Fitting a nanobody to a LuxR-type helix-turn-helix protein

The surface this nanobody covers is a patch of hydrophobic side chains on neighboring helices, bordered by charged residues and an N-terminal loop. It belongs to an HTH luxR-type domain-containing protein from Bacteroidota.

Target sequence: MIEQNFVQDKDWDDFRQIFEQVHQDFFQRLQRNSQDLTPSDLRLASLIRLNIPSKDIAVVLGISPDSLRIARYRLRKKLGMTQGDSLSHFIGSL

Starting nanobody: QVQLVESGGGLVQAGGSLRLSCAASGSVPVRAFYGWYRQAPGKQRELVAVIMGPFFMIYADSVEGRSTISSDNAKNTVYLQLSSLKPEDTAVYYCNATTDHQGLLLLKPLYWGQGTQVTVSS

All structures and binding outcomes here are predictions from computer models, not measurements. Residues are numbered sequentially along each chain, without an antibody numbering scheme. Substitutions are always in the binder, and each candidate is built from and compared with the baseline, the best design so far.

The first candidate is G53E+F56Y, in CDR2. Gly53 grazes the target's Ile2 and Glu3, while Phe56 rests against its Phe6, Phe15, Leu47 and Val60. With both substitutions in place, the nanobody is predicted to bind far more loosely. The model finds no reliable placement for it. A carboxylate near Glu3 or a hydroxyl among hydrophobic groups could be responsible.

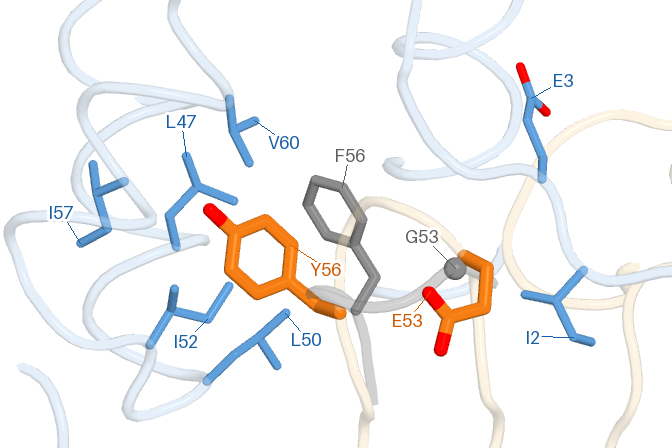
G53E+F56Y laid onto the starting pose near target Ile2, Glu3, Leu47 and Val60, with old side chains gray, new ones orange and target residues blue. In every panel, a dashed line is a polar contact in that particular model; the description keeps to bonds found in a majority of the models.

F55L+F56I replaces two adjacent rings: Phe55, which lies against the target's Asp56, Val59 and Val60, and Phe56. Predicted binding improves greatly, and this becomes the baseline. Leu55 keeps the same partners, and Ile56 keeps all but Leu47. The binder's Met52 now reaches target Phe6, while its Val30 and Asn73 engage target Met1. Smaller hydrophobic side chains may let the loop settle better, though neither substitution can be credited alone.

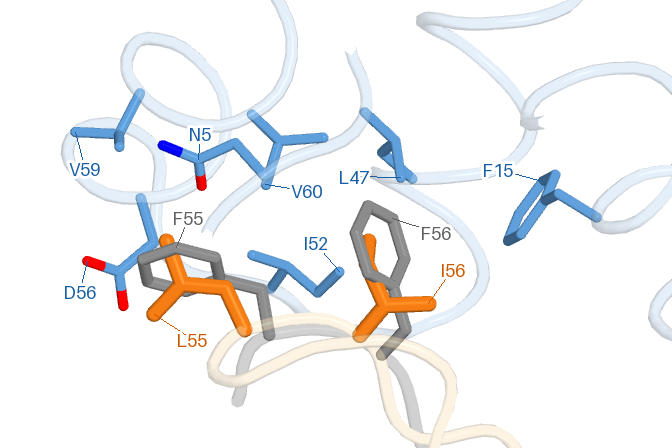
F55L+F56I beside target Phe15, Leu47, Asp56, Val59 and Val60.

In P54R+L106P, the outgoing Pro54 touches the target's Glu3 and Gln4, and Leu106 in CDR3 has no lasting partner. The pair makes the modelled binder no more or less sticky, so the baseline stays. Arg54 only brushes Gln4, and Pro106 skims target Gln17. The binder's Leu107 gains contacts with Asp14 and Gln17 as its Tyr34 loses Met1, perhaps an even trade.

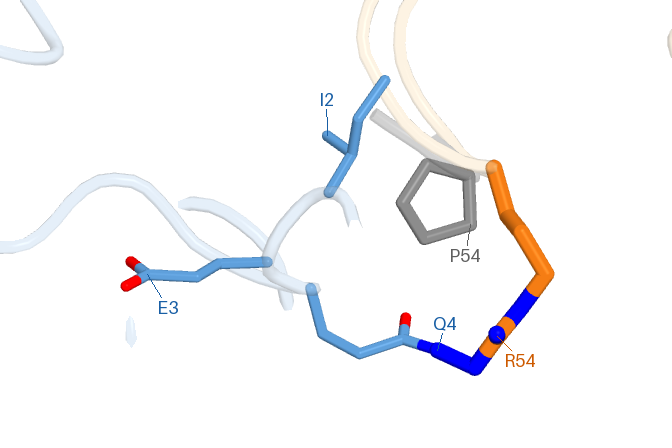
P54R near target Ile2, Glu3 and Gln4.

R31D+H101G removes Arg31, which forms salt bridges with the target's Glu3 and Asp11, and His101, which hydrogen-bonds to its Asp14. Relative to the baseline, the computed association is essentially unaltered. Both replacements make only glancing contacts. Exposed polar pairs may yield little net energy, because water competes for them.

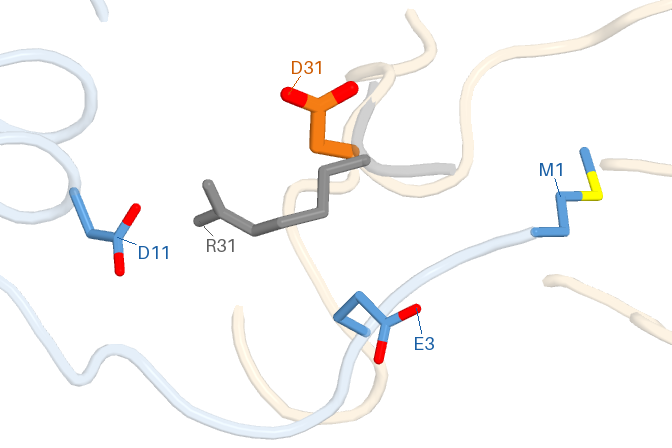
R31D near target Met1, Glu3 and Asp11.

T99E+L107Q alters CDR3, where Thr99 has no steady contact and Leu107 just reaches the target's Gln21. This variant is expected to bind about as well. Neither new side chain engages the target, which probably explains the tolerance, although the binder's Leu104 gains a backbone hydrogen bond with Asp14.

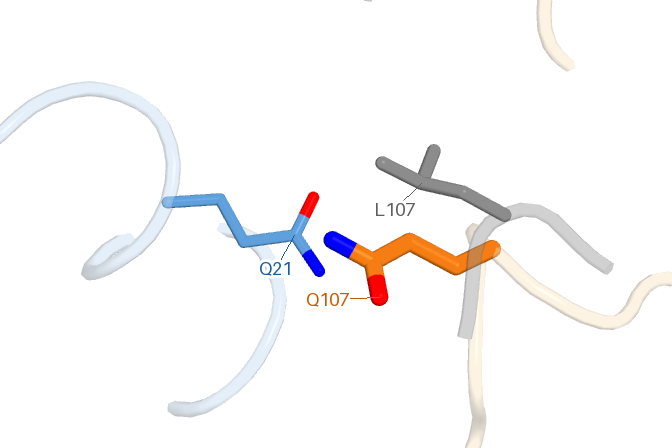
L107Q near target Gln21.

I56F+L104D changes Ile56, seated against the target's Phe6, Phe15 and Val60, and Leu104, which leans on its Ile18. The combination sharply weakens predicted binding and is discarded. No dependable complex emerges. Restoring the ring may undo part of the earlier gain, and aspartate may be poorly suited to a place beside Ile18 and the acidic Asp14.

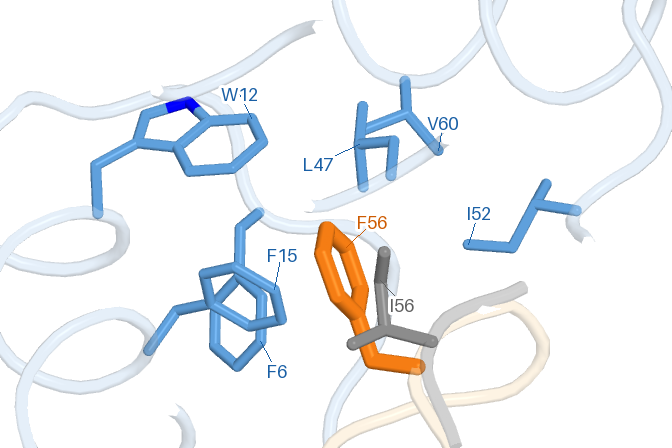
I56F among target Phe6, Trp12, Phe15, Leu47, Ile52 and Val60.

Y34T+V50A shortens Tyr34, which touches the target's Met1, and Val50, which touches its Ile18. Once these are introduced, the modelled nanobody binds much as before. Thr34 loses its partner, Ala50 hardly reaches Ile18, and several other contacts lapse, while the binder's Met52 gains a backbone hydrogen bond with Gln4. Both original contacts appear dispensable.

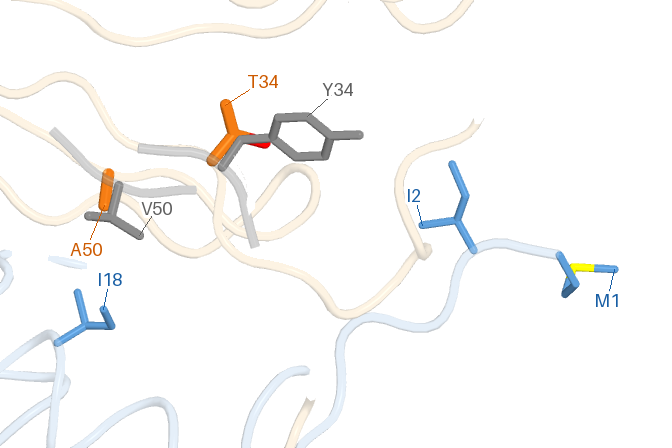
Y34T+V50A near target Met1, Ile2 and Ile18.

In A32Y+L105S, Ala32 starts with a backbone hydrogen bond to the target's Met1, and Leu105 lies against its Ile18. Predicted binding holds steady. Tyr32 merely skims Met1 and Ile2, and Ser105 skims target Gln21. The original contacts are probably peripheral.

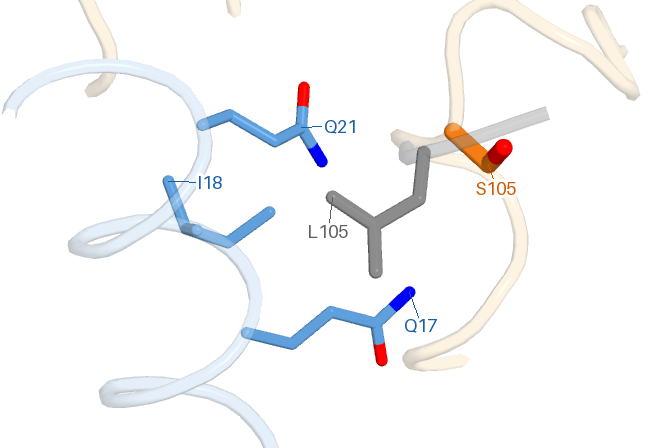
L105S near target Gln17, Ile18 and Gln21.

V30K+Y59L replaces Val30, whose backbone hydrogen-bonds to the target's Met1, and Tyr59, in faint contact with its Val22 and His23. In the model, the binder is about as sticky as before. Lys30 lies close to target Glu3 without forming a salt bridge, and Leu59 remains marginal. The binder's Glu64 loses a hydrogen bond to Asn51, apparently at little cost.

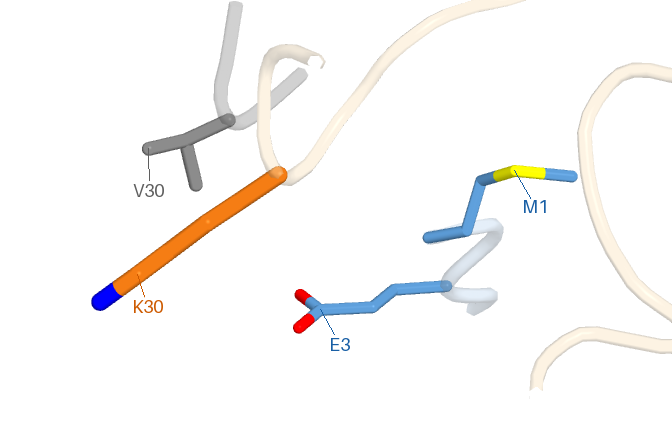
V30K near target Met1 and Glu3.

G53E+I58L combines a substitution at the lightly contacting Gly53 with one at Ile58, which nestles among the target's Phe15, Ile18, Phe19, Val22 and Leu50. The computed association is much weaker than the baseline's. Glu53 finds no partner, Leu58 loses Val22, and other binder contacts with Met1 and Phe6 disappear. Glycine may permit a loop shape that other residues resist, though the altered branching at 58 could also contribute.

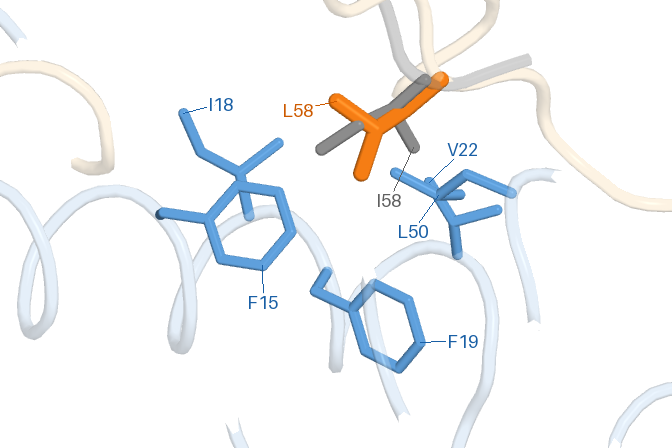
I58L among target Phe15, Ile18, Phe19, Val22 and Leu50.

I56V+L104I trims Ile56 in its site by the target's Phe6, Phe15 and Val60, and reshapes Leu104 beside its Ile18. The variant is predicted to bind about equally well, and the baseline is retained. Val56 preserves all those contacts, suggesting that a compact, beta-branched side chain suffices. Ile104 leaves the target, and the salt bridge from the binder's Asp61 to Arg49 lapses without evident penalty.

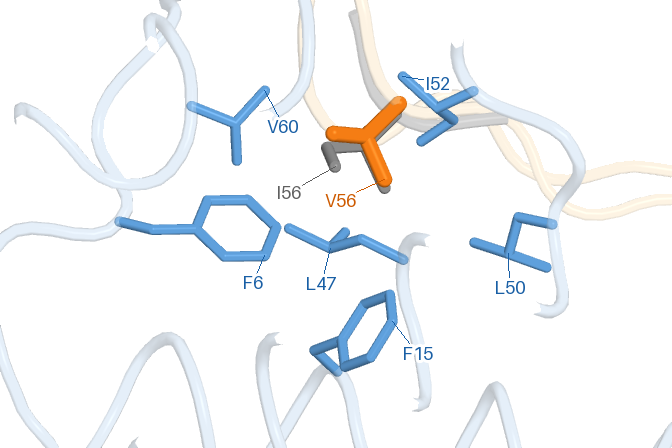
I56V among target Phe6, Phe15, Leu47, Leu50, Ile52 and Val60.

I58V+L107V shortens Ile58, in the middle of the hydrophobic patch, and Leu107, at the fringe near the target's Gln21. Together they weaken modelled binding. Val58 keeps target Val22 and Leu50 but no longer reaches Phe15, Ile18 or Phe19, and Val107 has no steady partner. Since position 107 tolerated glutamine, an underfilled site at 58 is the likelier cause.

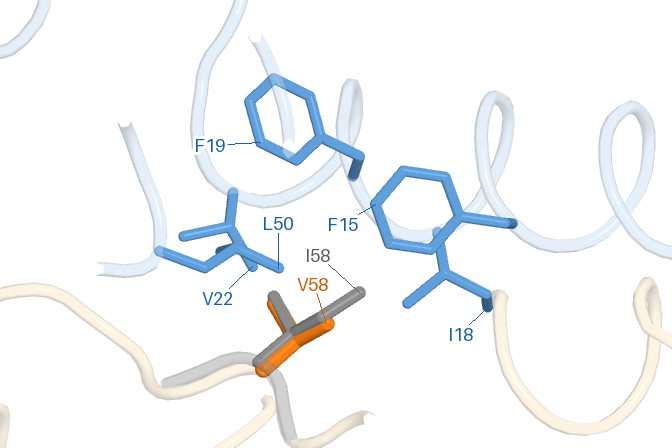
I58V among target Phe15, Ile18, Phe19, Val22 and Leu50.

G53L+Y59T changes Gly53, beside the target's Ile2 and Glu3, and Tyr59, beside its Val22 and His23. With this pair, the nanobody is expected to bind far more loosely. Leu53 gains contact with target Phe6, and Thr59 stays marginal. Position 59 accepted leucine earlier, so suspicion falls on 53, where even an uncharged side chain may distort the loop.

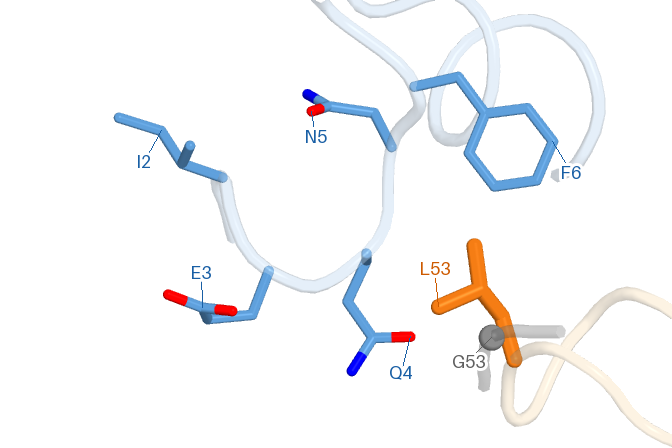
G53L beside the target stretch from Ile2 to Phe6.

G53D+I56L again replaces Gly53 at the target's N-terminal loop, along with Ile56 against its Phe6, Phe15 and Val60. Predicted binding deteriorates. Asp53 only grazes target Gln4 and Asn5, and Leu56 retains just Phe15. Both the missing glycine and the loss of beta branching are plausible causes.

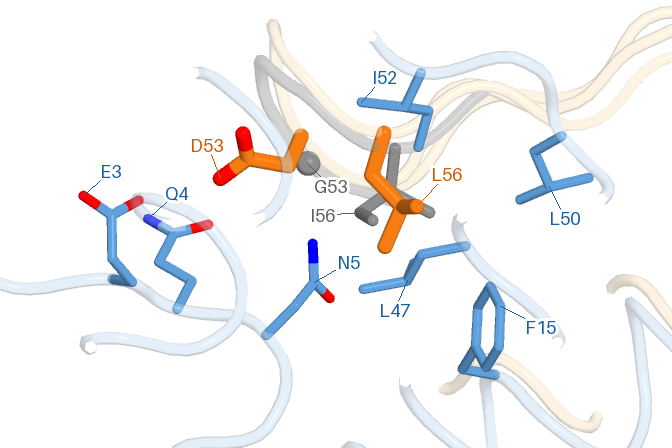
G53D+I56L near target Glu3, Gln4, Asn5, Phe15 and Leu47.

M52V+I58L alters Met52, which spans the target's Phe6, Asp14, Phe15 and Ile18, and Ile58, which shares the latter two and also meets Phe19, Val22 and Leu50. The pair makes the binder less sticky in the model. Val52 loses Phe6 and Asp14, and Leu58 loses Phe15. Thinner coverage of the hydrophobic patch probably accounts for the decline.

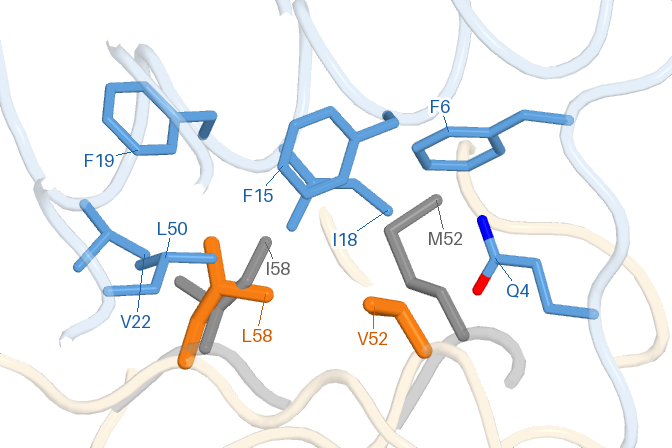
M52V+I58L near target Phe6, Phe15, Ile18, Phe19, Val22 and Leu50.

In F33Y+D100R, Phe33 rests against the target's Asp14, which the binder's Asp100 also approaches. The computed association strengthens, and this becomes the baseline. Tyr33 keeps its contact and adds a hydrogen bond to Asp14. Arg100 forms a salt bridge with target Asp11 as the binder's Arg31 loses its own, and His101 also hydrogen-bonds to Asp11. Adding a donor and reversing a negative charge both suit this acidic edge, although their contributions cannot be separated.

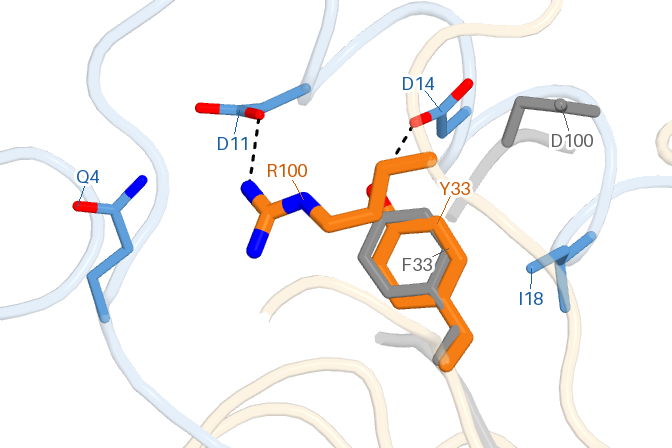
F33Y+D100R near target Gln4, Asp11, Asp14 and Ile18.

The best design therefore carries F33Y+F55L+F56I+D100R and is predicted, with a confidently modelled interface, to bind far better than the starting nanobody.

Final nanobody: QVQLVESGGGLVQAGGSLRLSCAASGSVPVRAYYGWYRQAPGKQRELVAVIMGPLIMIYADSVEGRSTISSDNAKNTVYLQLSSLKPEDTAVYYCNATTRHQGLLLLKPLYWGQGTQVTVSS

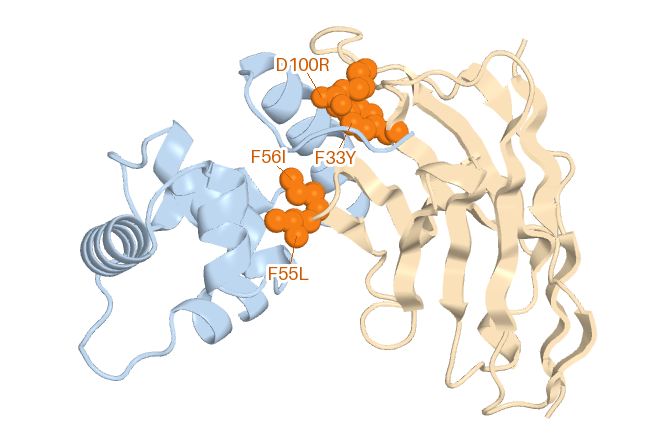
The final complex, with the target pale blue, the binder pale orange and side chains that differ from the start shown as orange spheres.

For this target, the predictions favor a closely fitted hydrophobic CDR2. Binder position 58 does best with isoleucine, reaching the target's Phe15, Ile18, Phe19, Val22 and Leu50. Position 56 suits isoleucine or valine against Phe6, Phe15 and Val60, accompanied by leucine at 55 and the long methionine at 52. At the target's Asp11 and Asp14, the predictions favor hydrogen-bond donors and positive charge, supplied together by Tyr33 and Arg100. Much of the periphery, including binder positions 30 to 32 and 105 to 107, tolerates change without a predicted gain.

The substitutions to avoid are replacing Gly53, putting leucine or valine at 58, returning to an aromatic ring at 56 and possibly placing an acid at 104. Every candidate making one of these changes is predicted to bind worse, though each also carries a second substitution that may share the responsibility.